Substitutions in a nanobody directed at a DUF427 domain-containing protein

The starting design was a 117-residue nanobody (VHH) modelled against a DUF427 domain-containing protein from Devosiaceae. Every structure and binding outcome described here was computed rather than measured.

Target sequence: MAQQQCLDKDIKIRPAEGRVHVFFDDAEIISSTRALELDEEGCPLRLYIPLEDIRPDLLLDSDTKTTCPYKGEANYFNLRSATATAEDAAWYYPEPCPLVEDIRHHVAFYGDRVRFERSEI

Starting nanobody: QVQLQESGGGLVQAGGSLRLSCKASGISLSSYWNTWYRQAPGKERELVALILTATLPSTVDSVKGRFTISRDNVQNTVYLEMNNLKPEDTAVYYCNARPRKSPQQYWGQGTQVTVSS

This is the structural model for those sequences.
Amino acid sequence: MAQQQCLDKDIKIRPAEGRVHVFFDDAEIISSTRALELDEEGCPLRLYIPLEDIRPDLLLDSDTKTTCPYKGEANYFNLRSATATAEDAAWYYPEPCPLVEDIRHHVAFYGDRVRFERSEI
Amino acid sequence: QVQLQESGGGLVQAGGSLRLSCKASGISLSSYWNTWYRQAPGKERELVALILTATLPSTVDSVKGRFTISRDNVQNTVYLEMNNLKPEDTAVYYCNARPRKSPQQYWGQGTQVTVSS
Repeated sequence: MAQQQCLDKDIKIRPAEGRVHVFFDDAEIISSTRALELDEEGCPLRLYIPLEDIRPDLLLDSDTKTTCPYKGEANYFNLRSATATAEDAAWYYPEPCPLVEDIRHHVAFYGDRVRFERSEI
Repeated sequence: QVQLQESGGGLVQAGGSLRLSCKASGISLSSYWNTWYRQAPGKERELVALILTATLPSTVDSVKGRFTISRDNVQNTVYLEMNNLKPEDTAVYYCNARPRKSPQQYWGQGTQVTVSS
């Protein structure tokens, strides 16, 4: 069935400058030069990382799904390292609403579950 | 018993094409995340392409536009179509399958691709 709720909102998406480093359990798990910043009114700034910049062994599918009226239905991943697991720590939109098409194939992480750093390329 | 068997590698001149195959037994690849990796001598194994869902095939930047990953669920086989090959694509290519909700990975033995200039 097609999604029926893609409401309009002030959402801006732009390339993140530099290299984005993501740390989990004090270890760097992601290094990407192609992250996107999603700036949604009333929400924290979110970094969206291309899926191909994330090692698949860090991610496990979760059965959790949520619906955002502006972005679509989100699927979730649990994040796993050698020493720690964080349930529902990451999400993506397999069929994003048109307003946010650019985050297709990207994964976002909660800032209280991972630490972000940036460096110049 | 789970087995992944790569084939289709070989020696090819720059600009040429190869199609790698990874046939699986003991699992249904459609229920798994499917990935191609490569490893050149003296380098770390690196991701090349992956399929997580029917709508999320992806390739890394260095091969974008040249390599395509696909899966045939009837043949239980994952493919890597490699076009416009370059000497830097020379490596052993490995097929990987991993369950969606478990970290256990299955690896093939690898197939050598050698691209001459």

Numbering is sequential along each chain and follows no antibody scheme. In CDR1, binder Trp33 lay against target Pro56, Leu59, Asp61 and Phe77, while CDR2 met target Leu51, Glu52 and His105. CDR3 hydrogen-bonded to the target backbone and formed salt bridges with target Asp61 and Asp63. In the framework, binder Asp61 and Lys64 paired with target Arg34 and Glu52, respectively. All substitutions were in the binder, and each trial began from the running best.

Trial 1. Trp33Lys replaced the indole resting on target Pro56, Leu59, Asp61 and Phe77. Against the running best, the variant lost heavily on predicted affinity. It could not be placed reliably on the target, perhaps because a flexible, charged chain covered this largely nonpolar patch poorly.

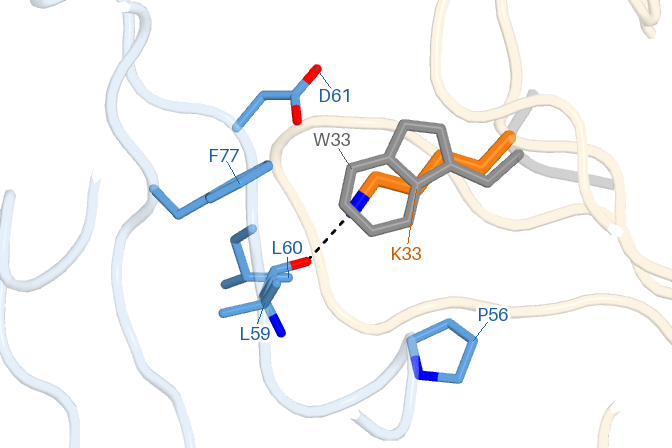
Trp33Lys, with the old side chain in gray, the new one in orange, and target Pro56, Leu59, Leu60, Asp61 and Phe77 in blue. Dashes in these pictures mark polar contacts in a single prediction; the text goes by what most predictions agree on, which may be fewer bonds.

Trial 2. Leu56Asn + Lys101Tyr changed a leucine touching target His105 and a lysine that lay against target Asp61 and paired with Asp63. For predicted binding, the combination was strongly detrimental. No dependable complex emerged. Loss of either the nonpolar contact or the salt bridge could have been responsible.

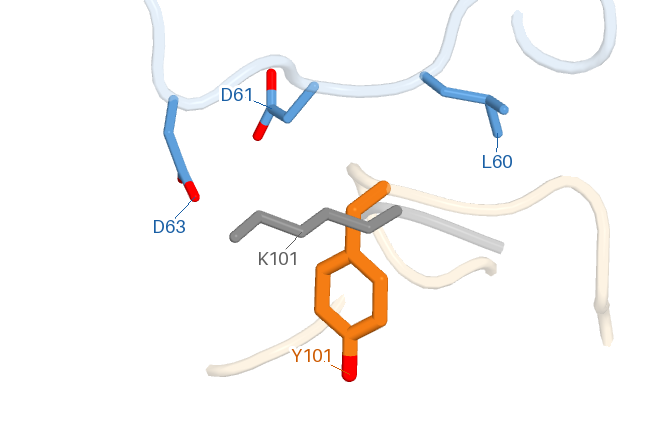
Lys101Tyr laid onto the earlier design's pose, near target Leu60, Asp61 and Asp63.

Trial 3. Trp33His + Thr55Val altered the tryptophan on the patch around target Leu59 and a threonine that grazed target Glu95. The pair was predicted to hinder binding. The binder's placement was uncertain. Histidine may have been too small and polar for the patch, although its effect was not isolated.

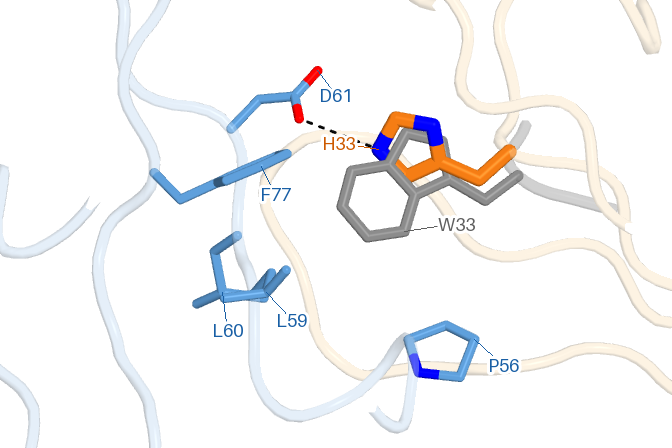
Trp33His among target Pro56, Leu59, Leu60, Asp61 and Phe77.

Trial 4. Thr35Lys + Pro103Gly replaced a threonine brushing target Pro56 and a proline resting on target Arg80. Grafting both onto the running best greatly loosened its modelled grip. With no trustworthy arrangement to inspect, the bulky new charge and a more flexible CDR3 both remained possible causes.

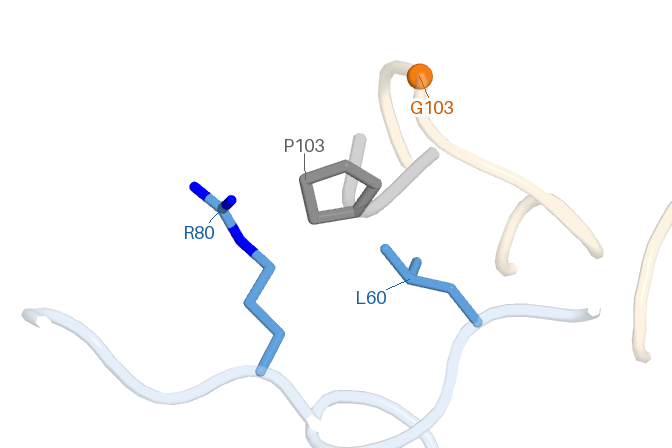
Pro103Gly laid onto the earlier design's pose, near target Leu60 and Arg80.

Trial 5. Thr53Ser + Pro57Ile changed a threonine without a persistent target contact and a proline that just reached target His105. The variant won by a wide margin on predicted affinity and became the running best. Ser53 likewise made no lasting contact, but Ile57 formed a backbone hydrogen bond to target His105. Binder Leu56 exchanged target His105 for Leu51, and binder Trp33 and Leu50 gained target Leu60 and Glu52, respectively. Removing proline frees a backbone NH and may have let CDR2 settle, although neither substitution was tested alone.

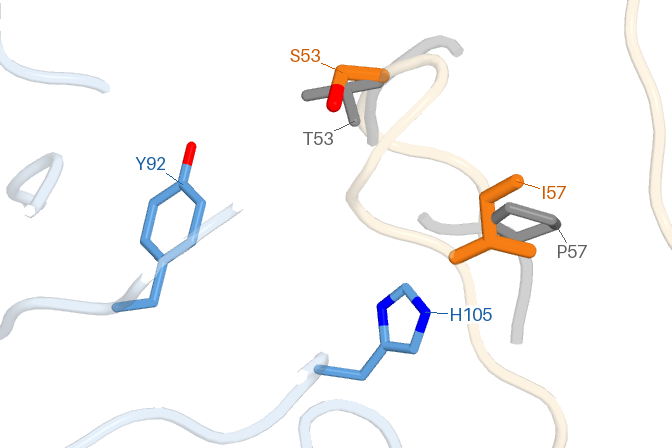
Thr53Ser + Pro57Ile with target Tyr92 and His105.

Trial 6. Thr55Lys replaced a threonine that now lay against target Pro94 and Glu95. As far as computed binding went, it was beneficial, and it was kept. Lys55 retained both contacts and added a salt bridge to Glu95, the likely source of the gain. Binder Leu56 also regained target His105, and the framework contacts shifted.

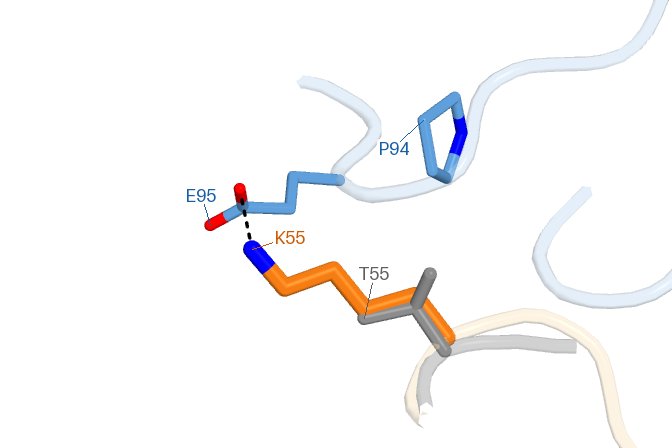
Thr55Lys beside target Pro94 and Glu95.

Trial 7. Leu50Glu + Lys101Thr changed a leucine against target Leu51 and Glu52, and the lysine engaging target Asp61 and Asp63. For this binder, the pair severely hindered predicted binding. No convincing binding mode was found. Both changes made the binder more negative opposite acidic residues, a plausible but unconfirmed cause.

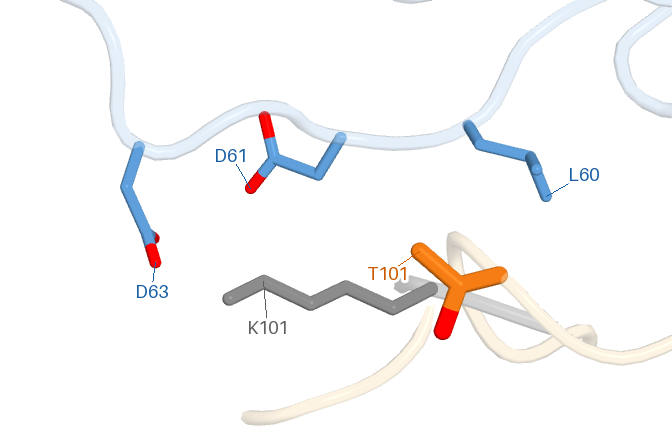
Lys101Thr laid onto the earlier design's pose, near target Leu60, Asp61 and Asp63.

Trial 8. Trp33Lys removed the ring that now covered target Leu59, Leu60, Asp61 and Phe77. Introducing it loosened the predicted grip of the running best. Lys33 hydrogen-bonded to the backbone of target Leu59 and formed a salt bridge with target Asp61, while binder Arg98 lost its bond to target Pro56. The new polar links apparently did not make up for the aromatic packing.

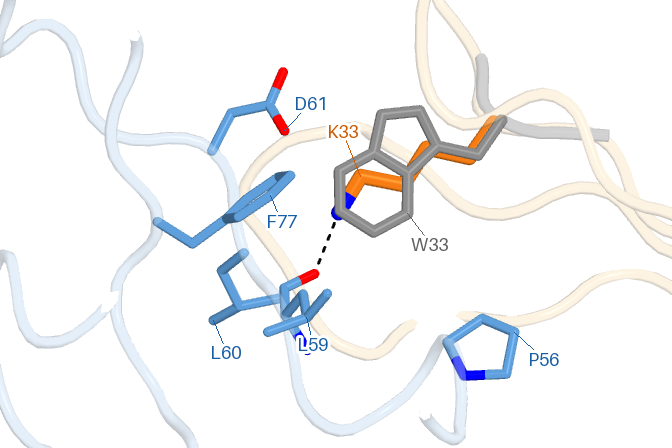
Trp33Lys with target Pro56, Leu59, Leu60, Asp61 and Phe77.

Trial 9. Arg98Leu replaced an arginine hydrogen-bonded to the backbone of target Pro56 and Leu59. Against the running best, the variant lost badly on computed affinity. Leu98 rested on target Pro56 and Asp57, and binder Trp33 lost contact with target Leu60 and Asp61. The leucine side chain cannot donate hydrogen bonds, which probably explained the decline.

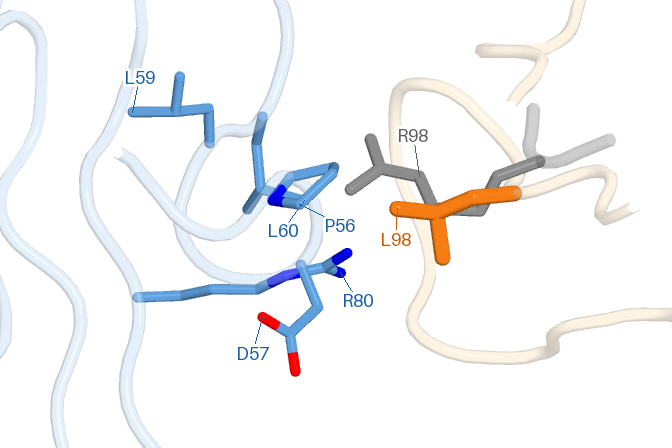
Arg98Leu with target Pro56, Asp57, Leu59, Leu60 and Arg80.

Trial 10. Leu56Pro + Ile57Leu changed a leucine nestled among target Leu51, Phe77, Tyr92 and His105, and the isoleucine bonded to His105. For modelled binding, this was highly detrimental. Pro56 of the binder only grazed target His105, while Leu57 touched target Leu51 and His105 without the hydrogen bond. Lost packing and a distorted loop may both have contributed.

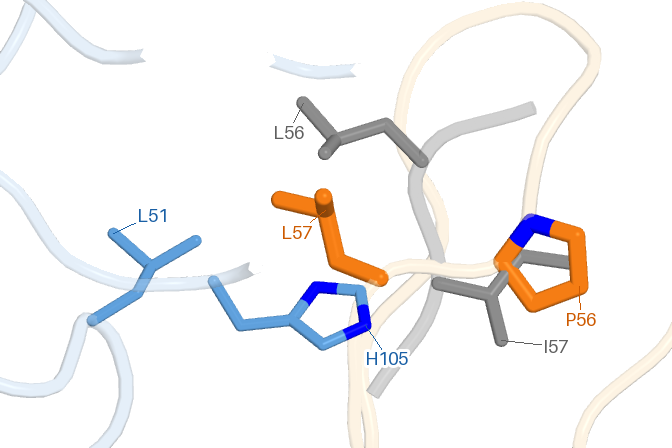
Leu56Pro + Ile57Leu near target Leu51 and His105, with the old binder laid onto the new pose.

Trial 11. Ser58Ala trimmed a serine that contacted target Leu51 and Glu52 and hydrogen-bonded to the latter. It helped predicted binding and was carried forward. Ala58 kept both contacts without the bond, and some framework packing lapsed. The contacts did not explain the gain, although the hydroxyl may have cost more to desolvate than its bond returned.

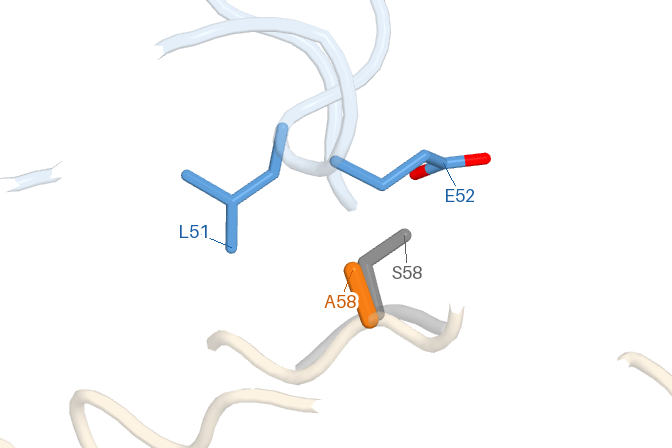
Ser58Ala beside target Leu51 and Glu52.

Trial 12. Arg98Leu, now in the Ala58 background, removed the arginine bonded to the backbone of target Pro56 and Leu59. It weakened the modelled hold on the target. Leu98 again lay against target Pro56 and Asp57, and binder Trp33 traded target Leu60 and Asp61 for Leu51 and Pro56. Nonpolar contact once more seemed a poor replacement for the hydrogen bonds.

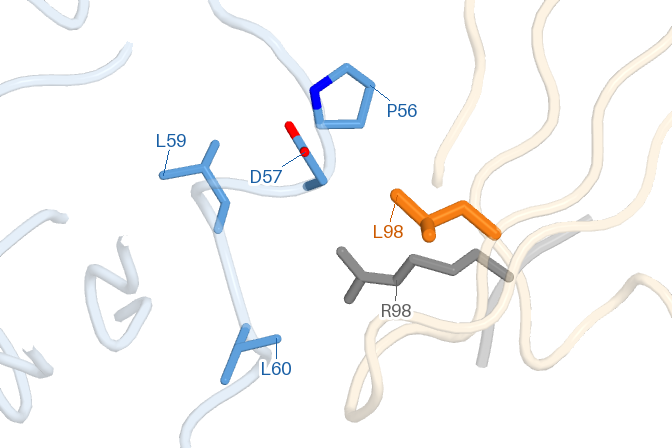
Arg98Leu near target Pro56, Asp57, Leu59 and Leu60.

Trial 13. Trp33Lys + Arg98Leu replaced both the ring on target Leu59, Leu60, Asp61 and Phe77 and the arginine bonded to target Pro56 and Leu59. The variant lost to the running best on predicted affinity. Lys33 took over those backbone bonds, and Leu98 touched target Pro56 and Asp57. Supplying the bonds from another position was apparently insufficient without the indole.

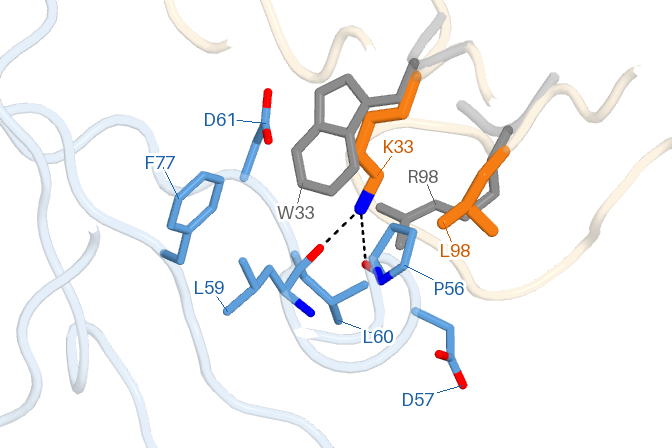
Trp33Lys + Arg98Leu with target Pro56, Asp57, Leu59, Leu60, Asp61 and Phe77.

Trial 14. Pro99Gly changed a CDR3 proline with no sustained target contact. In terms of computed binding, it was detrimental. Gly99 skimmed target Leu60, while binder Trp33 gave up target Leu60 and Asp61 for Leu51. The proline may have braced the loop between binder Arg98 and Arg100.

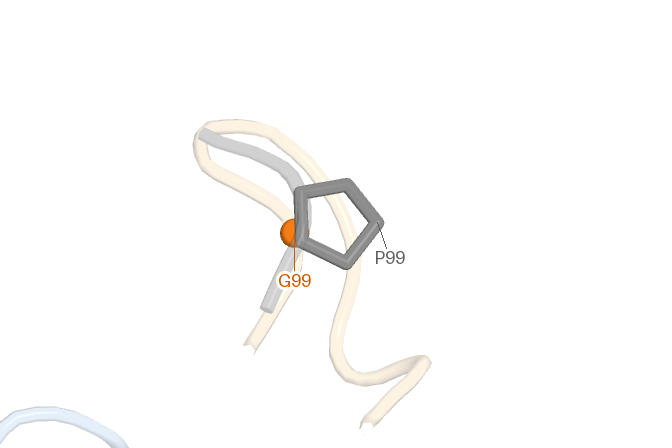
Pro99Gly, with no target residue close enough to be drawn.

Trial 15. Ser102Thr added a methyl group to a serine in marginal contact with target Leu60. It was predicted to be roughly binding-neutral and was not retained. Thr102 made the same glancing contact, suggesting that the methyl group had little to engage.

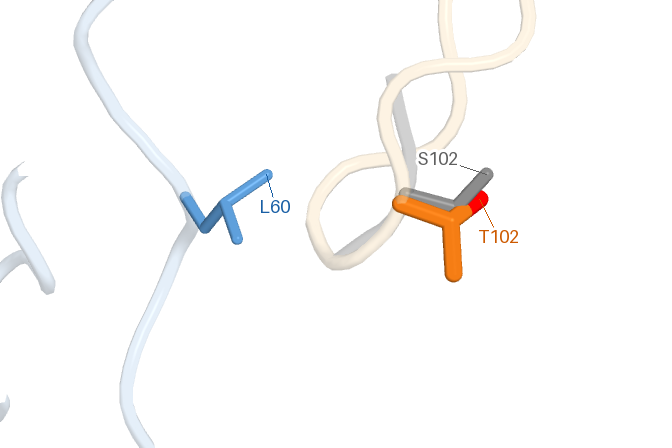
Ser102Thr beside target Leu60.

Trial 16. Leu52Val shortened a side chain lying against target Leu51 and Phe77. Grafting it onto the running best improved the predicted grip, and it was kept. Val52 had no persistent target contact. Binder Trp33 exchanged packing on target Leu60 and Asp61 for packing on Pro56 and a hydrogen bond to Asp61, and binder Leu47 regained target Pro56. The smaller residue may have let the interface reseat.

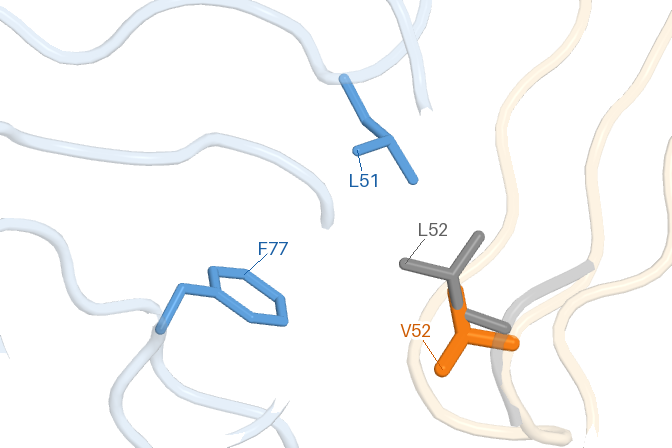
Leu52Val near target Leu51 and Phe77.

The best design overall carried Leu52Val + Thr53Ser + Thr55Lys + Pro57Ile + Ser58Ala, all in CDR2. Its interface was modelled with confidence, and its predicted binding far exceeded that of the starting design.

Final nanobody: QVQLQESGGGLVQAGGSLRLSCKASGISLSSYWNTWYRQAPGKERELVALIVSAKLIATVDSVKGRFTISRDNVQNTVYLEMNNLKPEDTAVYYCNARPRKSPQQYWGQGTQVTVSS

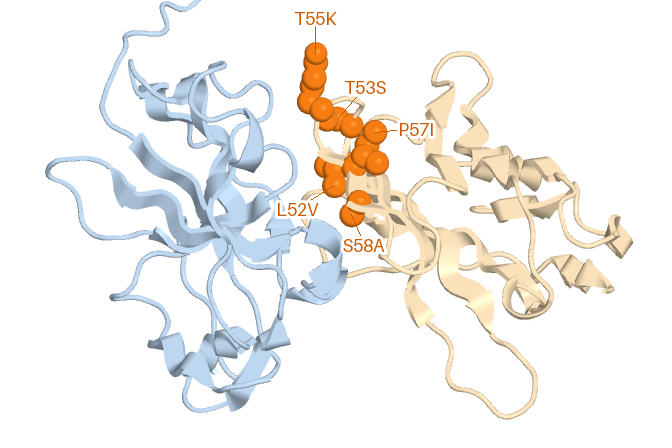
The final complex, with the target in pale blue, the binder in pale orange and the side chains that differ from the start as orange spheres.

The predictions favored a broad aromatic side chain, binder Trp33, over target Pro56, Leu59 and Phe77, alongside a hydrogen-bond donor, binder Arg98, reaching the target backbone. In CDR2, they favored a positive Lys55 beside target Glu95 and compact nonpolar residues at positions 52 and 58. Paired substitutions gave less direct support for binder Leu56 against target Leu51, Phe77 and Tyr92, and for the backbone bond between binder Ile57 and target His105. The best design also kept the positive Arg100 and Lys101 facing target Asp61 and Asp63, and the nonpolar Leu50 on target Leu51.

The predictions argued against lysine at binder position 33, leucine at 98 and glycine at 99. More tentatively, they disfavored histidine at 33, asparagine or proline at 56, and any loss of the positive charge at 101 or added negative charge at 50 opposite this acidic surface.